Redesigning a minibinder against a Catellatospora helix-turn-helix protein

Target sequence: MGENSGPGTVAERLTRLFDTVTNPRTAKRYTDREVAAAVGCSHTLIFDLRKGNTPPEKTQAGILMRLARHFGMDDNHLMPAGSGSVDPEVWSFAMRVKAISPAGLAMLNGVLDHIAELEARAAPRPGATDDASI

Starting minibinder, 67 residues: SKEEIRELREKIRILARMIQKLTRYEKNHKDTMSPERLRLVRTAIRVLKVAIVMLKPELREAEAAEQ

Modelled complex:
């Protein structure tokens, strides 16, 4: 079940980062409060993630990605196995999609209906199999 | 802001509908679709799902800021 996220649970991976990465500004390990401020979450959330008290599947993906980035890791380093590893190309397209306006998304949604209609009209042999038409 | 909350909620709703449509399209056509098209449809579904995952924390942040 482990994939691109490296070995261990999210709690273990996060704790390893706190234990091994030095804050270049202070020459000391990061504190939970420093990291929480840098990524825009509560220090209590970070504590709970490190202790395994909060399931990472229930944690905002943006927080997990910002945590990984803060420590210089790839964006998926702290993603749970159940969320699937996110191909960087898929992630990049998703960033573009989330930037589209609601009006733009509504237009794209309507285009999907039009494409499906066009493909149903173009299907040639409906009697060859039960799945020949839309 | 309240405008931001409404916008984020609307985006998530539309993305979810698009996922539903593409998932139905995949199910209905997987046996007749070229491998390349099937891969593209599956990738599009994954992109839309990841976009929703990215938007949900922004919505929670916006909702918290309104309190």
């Amino acid at each position: 079940m482990g994939e691109n996220s490296g070995p261990g649970t999210v709690a273990e991976r996060l704790t390893r980062l706190f234990d091994t990465v030095t804050n270049p500004r202070t020459a000391k390990r990061y504190t939970d409060r420093e990291v929480a401020a840098a990524v825009g979450c509560s220090h209590t959330l970070i504590f709970d993630l490190r202790k395994g008290n909060t399931p990472p599947e229930k944690t905002q993906a943006g927080i997990l990605m910002r945590l990984a980035r803060h420590f210089g890791m790839d964006d998926n380093h702290l993603m749970p196995a159940g969320s699937g590893s996110v191909d960087p190309e898929v992630w990049s397209f998703a960033m573009r999609v989330k930037a589209i306006s609601p009006a733009g998304l509504a237009m794209l949604n309507g285009v999907l209906d039009h494409i499906a209609e066009l493909e149903a009209r173009a299907a040639p042999r409906p009697g060859a199999t039960d799945d020949a038409s839309i | 802001s309240k405008e931001e909350i409404r916008e984020l909620r609307e985006k998530i709703r539309i993305l979810a509908r698009m996922i539903q449509k593409l998932t139905r399209y995949e199910k209905n056509h997987k046996d007749t679709m070229s491998p390349e098209r099937l891969r593209l449809v599956r990738t599009a579904i994954r992109v839309l799902k990841v976009a929703i995952v990215m938007l949900k924390p922004e919505l929670r942040e916006a909702e918290a800021a309104e309190q």

The target was a helix-turn-helix protein from Catellatospora, and this sequence may represent just one domain of it. The site ran along two target helices, from about Val90 to Ala120, and included the turn between them. It was largely hydrophobic, with polar groups at Lys98, Asn109, Asp113 and Glu119.

The binder's first helix lay along the target from Pro102 to Glu119. Its Ile14, Leu15, Met18 and Leu22 covered the stretch containing target Leu105, Leu108 and Leu112, with Lys11 and Lys21 making hydrogen bonds alongside. Its second helix set Val47, Val50, Ala51 and Met54 against target Val90 through Lys98, while binder Arg37 and Glu58 formed salt bridges to target Glu119 and Lys98, respectively.

All structures and effects on binding described here were computed by a predictive model, not measured. Each trial was made on, and compared with, the best design so far, called the working design.

Trial 1. The changes T32N, A51I and R60K were together strongly disfavored by the calculation, which found no reliable pose for the binder. Neither Thr32, in the binder's loop, nor Arg60, on its second helix, had held a steady target contact, whereas Ala51 had sat against target Ala94 and Val97. A branched isoleucine could have crowded that spot, though the trial did not separate the three changes. The starting sequence remained the working design.

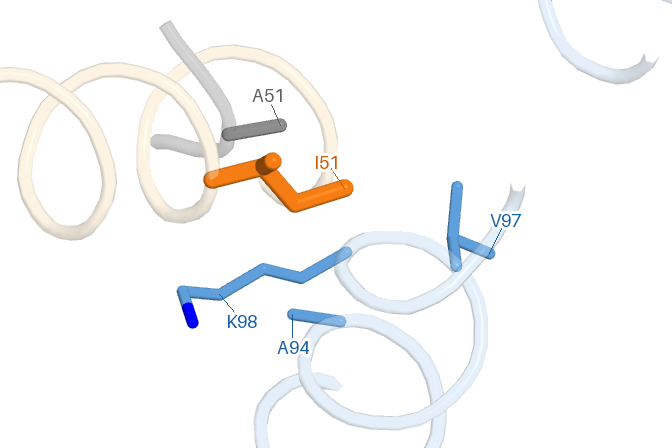
A51I beside target Ala94, Val97 and Lys98, with the old side chain in gray, the new one in orange and the target's residues in blue. In every panel, a dashed line is a polar contact in that particular model; some don't hold up in repeat predictions, and the text doesn't count them.

Trial 2. E10Q was neither favored nor disfavored. Glutamine rested on target Pro102 as glutamate had, although the pose shifted and binder Val50 lost its contact with target Val86. Proline offers no charge to pair with, which may explain why removing one mattered little. The change was not kept.

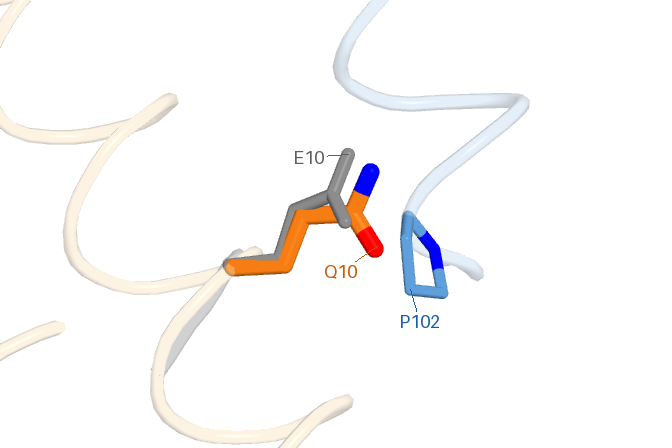
E10Q near target Pro102, with the old binder laid onto the new pose.

Trial 3. K11L, K21L and H29L, all on the first helix, were heavily disfavored and left no credible pose. Binder Lys11 had hydrogen-bonded to the backbone of target Lys98 and Ile100. Lys21 had hydrogen-bonded to target Asn109 and formed a salt bridge with Asp113, while His29 had no stable partner. Leucine's side chain can make none of these bonds, so losing the lysines was the likeliest cause. All three changes were discarded.

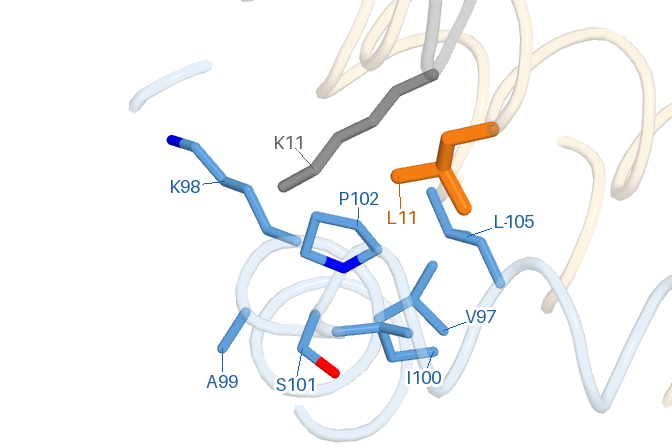
K11L beside the target segment from Val97 to Pro102, along with Leu105.

Trial 4. The calculation favored R17Q. On the binder's first helix, Arg17 had only grazed target Asn109, but Gln17 made a hydrogen bond to it. Two side-chain amides can pair well because each carries both a donor and an acceptor, and the shorter glutamine apparently suited the distance. R17Q entered the working design.

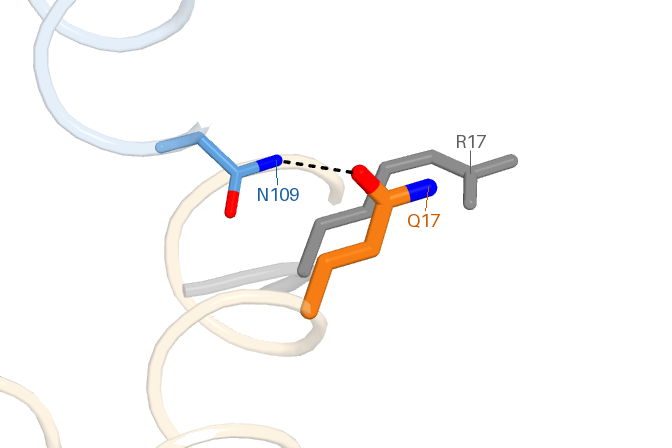
R17Q next to target Asn109.

Trial 5. Y25L, farther along the same helix, was favored. Binder Tyr25 had leaned on target Glu119, and leucine kept that contact while adding Ala116. Binder His29 and Met33 now also reached Glu119, and Lys21 gained a contact with target Leu112. Removing the ring probably let this end of the binder settle closer. The change was carried forward.

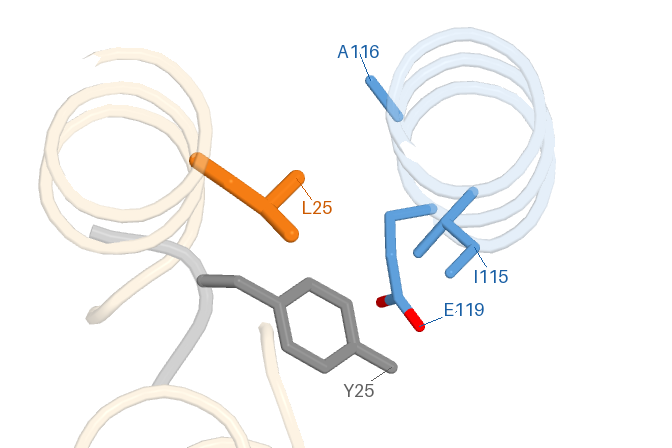
Y25L with target Ile115, Ala116 and Glu119.

Trial 6. Q17R, L55Y and R60M were disfavored as a set. Restoring arginine at binder position 17 gave up the hydrogen bond to target Asn109, and binder Glu10 came away from target Pro102. Tyr55 kept leucine's contact with target Lys98 and added a hydrogen bond to its backbone, while position 60 still had no lasting contact. Given trial 4, the reversal at 17 plausibly contributed, leaving the tyrosine's own value unknown. None was retained.

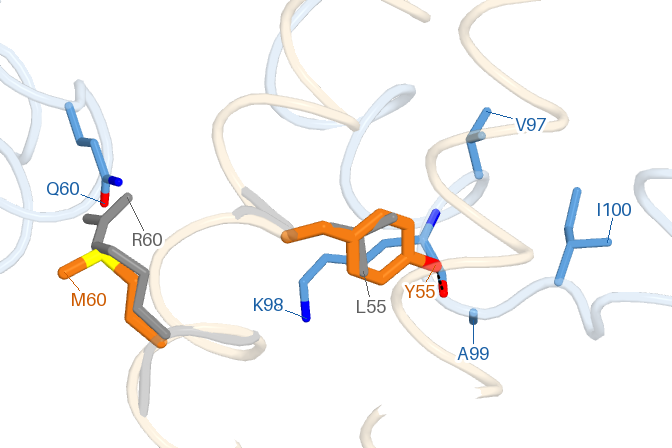
L55Y and R60M with target Gln60 and Val97 through Ile100, the old binder laid onto the new pose.

Trial 7. The calculation strongly disfavored E10I, K21E and P57N. Glutamate at binder position 21 still touched target Leu112, but it lost lysine's hydrogen bonds to Asn109 and put a negative charge beside Asp113, where there had been a salt bridge. Binder Ile10 only brushed target Pro102, Ile14 lost that contact, and Met33 left target Glu119. Asn57 made a glancing contact with target Gly72. Charge repulsion was the most natural explanation, though it was not tested alone. The working design stood.

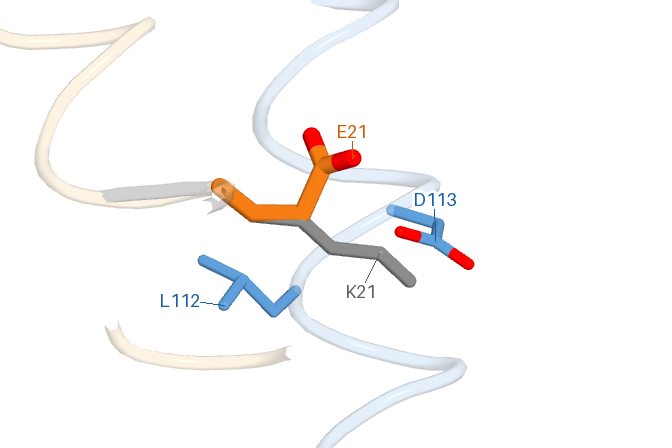
K21E near target Leu112 and Asp113, with the old binder laid onto the new pose.

Trial 8. I14F, L15F and T32Y were disfavored by a wide margin. Binder Phe14 kept isoleucine's contacts with target Pro102, Leu105 and Ala106, and met Asn109 through a backbone hydrogen bond. Phe15 extended beyond target Leu105 to Val97 and Lys98, and Tyr32 lay on Ala123 and Pro124, the latter only skimmed by threonine. However, binder Gln17 lost its hydrogen bond to Asn109, Lys21 no longer packed against that residue, and Lys11 lost target Ser101. The larger rings may have gained surface by disturbing well-placed neighbors. The set was dropped.

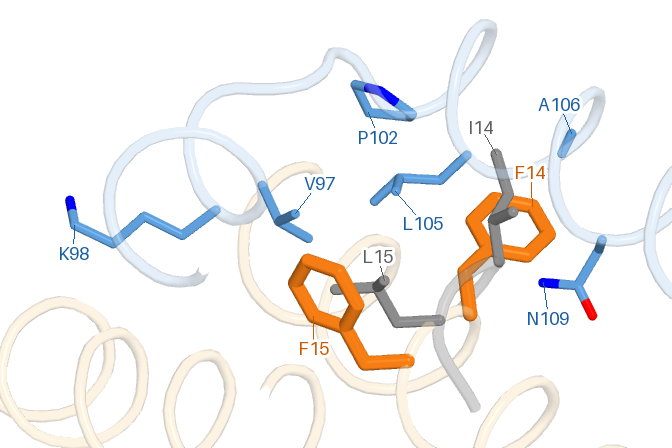
I14F and L15F among target Val97, Lys98, Pro102, Leu105, Ala106 and Asn109.

Trial 9. E7T, H29Y and R46P were favored together. At the end of the binder's first helix, His29 had touched only target Glu119, whereas tyrosine spread across Glu119, Ala120 and Ala123. Thr7 kept glutamate's contact with target Pro102, and Pro46, in the second helix, all but gave up arginine's contact with target Val90. Binder Leu25 also gained target Ile115, and Leu48 gained Val97. A broad ring lying over small alanines was a plausible source of the gain, but no change could be credited individually. All three joined the working design.

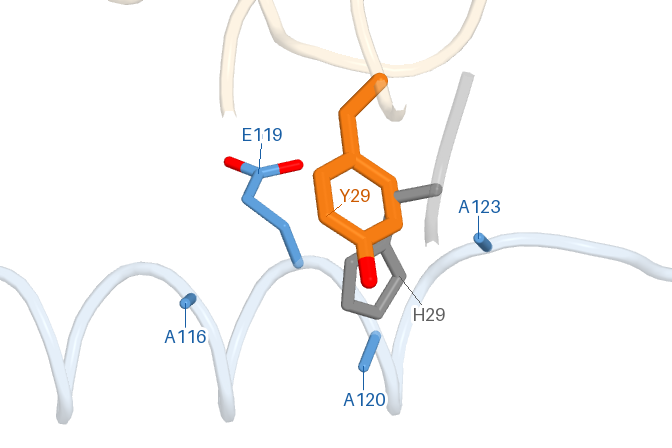
H29Y with target Ala116, Glu119, Ala120 and Ala123.

Trial 10. L25F was disfavored by the calculation. Phenylalanine kept leucine's contacts with target Ile115 and Ala116 and added Glu119, but binder Met33 lost Glu119 and Leu48 lost target Val97. With both tyrosine and phenylalanine faring worse than leucine, an aromatic ring seemed too bulky here to let the rest of the binder sit closely. Leucine stayed.

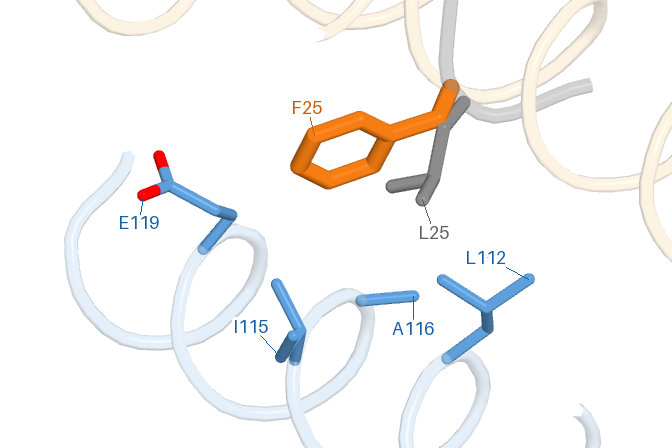
L25F beside target Leu112, Ile115, Ala116 and Glu119.

Trial 11. The calculation was indifferent to E58D. Aspartate on the binder's second helix preserved the salt bridge to target Lys98, whose long, flexible side chain could presumably reach either acid. Glutamate was retained.

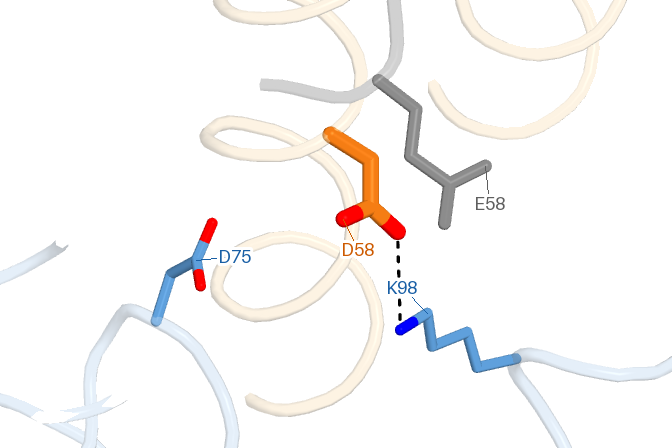
E58D with target Asp75 and Lys98.

Trial 12. L48F, V53E and P57V, all on the second helix, came out about level with the working design. Binder Phe48 touched target Val97 just as leucine had, and position 53 stayed clear of the target. Val57 picked up target Thr59, outside the main site, and binder Leu15 gained Val97. These extra contacts brought no net predicted benefit, and the set was not adopted.

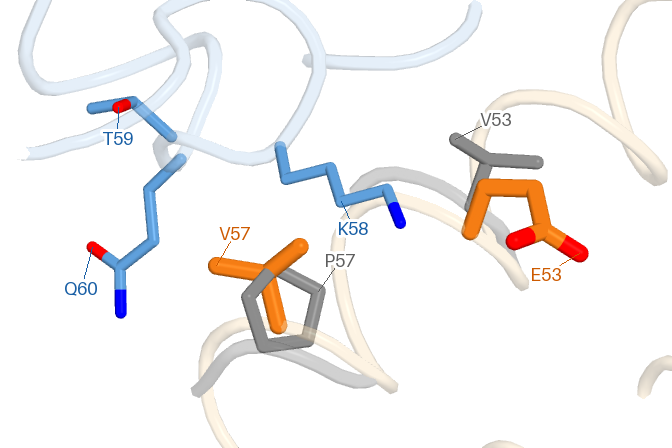
P57V and V53E near target Lys58, Thr59 and Gln60, with the old binder laid onto the new pose.

Trial 13. P57A made little difference to the calculation. Neither proline nor alanine held a target contact, although neighboring binder Glu58 now packed against target Lys98. Alanine usually suits a helix better than proline, but that did not show up as better predicted binding. Proline remained.

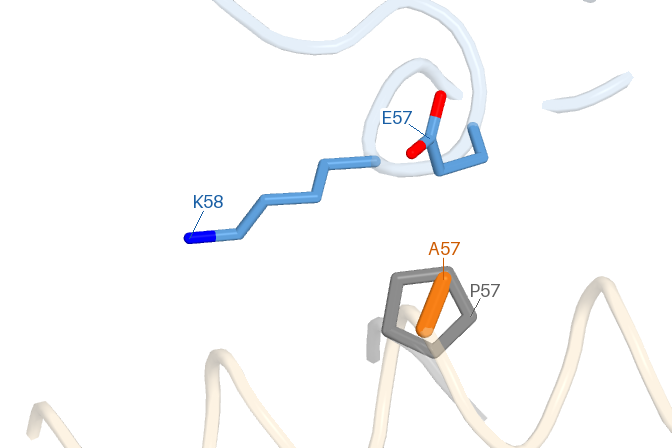
P57A near target Glu57 and Lys58, with the old binder laid onto the new pose.

Trial 14. R60K, this time alone, was neither favored nor disfavored. It exchanged one positive side chain for another at a binder position with no steady target partner, making it an unlikely cause of the result in trial 1. It was not carried forward.

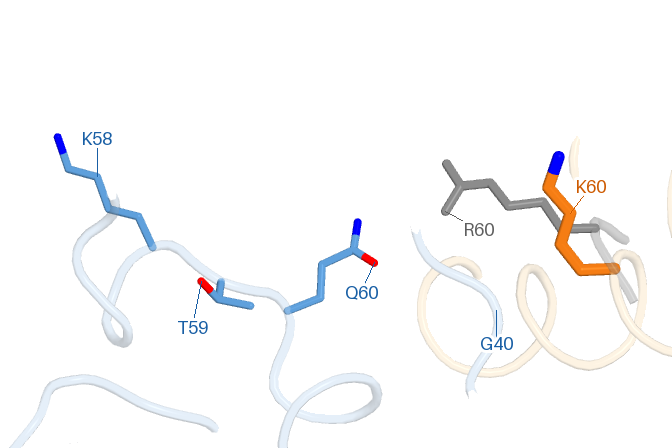
R60K with target Gly40, Lys58, Thr59 and Gln60.

Trial 15. For L48F on its own, the calculation showed no real preference. Both side chains met only target Val97, suggesting that this binder position had room for a ring but offered it nothing more to cover. Leu48 was kept.

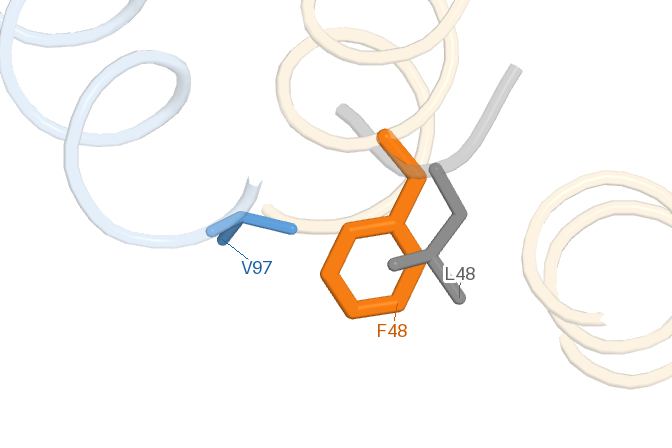
L48F next to target Val97.

Trial 16. The calculation disfavored A51I as a single change. Isoleucine kept alanine's contacts with target Ala94 and Val97 and added Lys98, but three binder neighbors lost partners: Val47 lost target Phe93, Leu48 lost Val97, and Val50 lost Ala94. The larger side chain probably propped the helices apart. This also fitted trial 1, although the loss here was smaller. Alanine stayed.

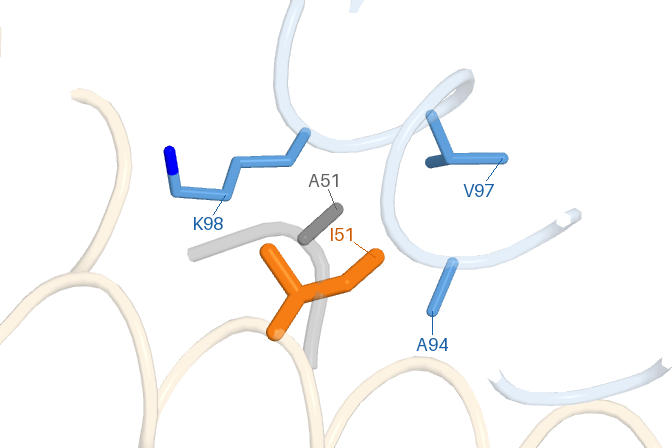
A51I against target Ala94, Val97 and Lys98.

The best design overall was the one reached in trial 9, carrying E7T, R17Q, Y25L, H29Y and R46P. The calculation favored it far above the starting binder and modelled its interface with confidence.

Final sequence: SKEEIRTLREKIRILAQMIQKLTRLEKNYKDTMSPERLRLVRTAIPVLKVAIVMLKPELREAEAAEQ

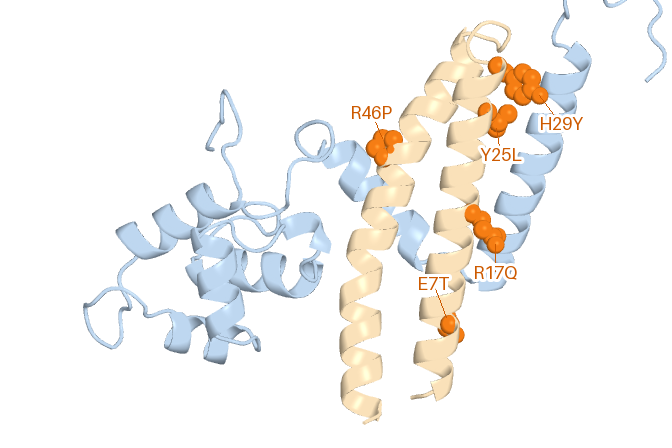
The final complex, with the target in pale blue, the binder in pale orange and the side chains that differ from the start as orange spheres.

For this target, the predictions favored two closely seated helices with hydrophobic faces and polar partners at their edges. On the binder's first helix, aliphatic side chains at 14, 15, 18 and 22 covered the target from Pro102 to Leu112. Leucine was preferred at 25, against target Ile115 and Ala116, and tyrosine at 29 belonged to a favored set. On the second helix, Val47, Leu48, Val50, Met54 and Leu55 covered the target from Val90 to Lys98, around a small alanine at 51.

The favored polar arrangement had binder Lys11 bonded to the target's backbone at the turn, Gln17 to Asn109, and Lys21 to both Asn109 and Asp113. Binder Arg37 paired with target Glu119, and either acid at 58 served for target Lys98. The predictions argued against rings at 25 and extra bulk at 51. Less certainly, because these changes came in groups, they also argued against paired rings at 14 and 15, removing the two lysines, and placing an acid opposite target Asp113. Added contacts were no guarantee of better predicted binding, especially when neighboring residues lost theirs.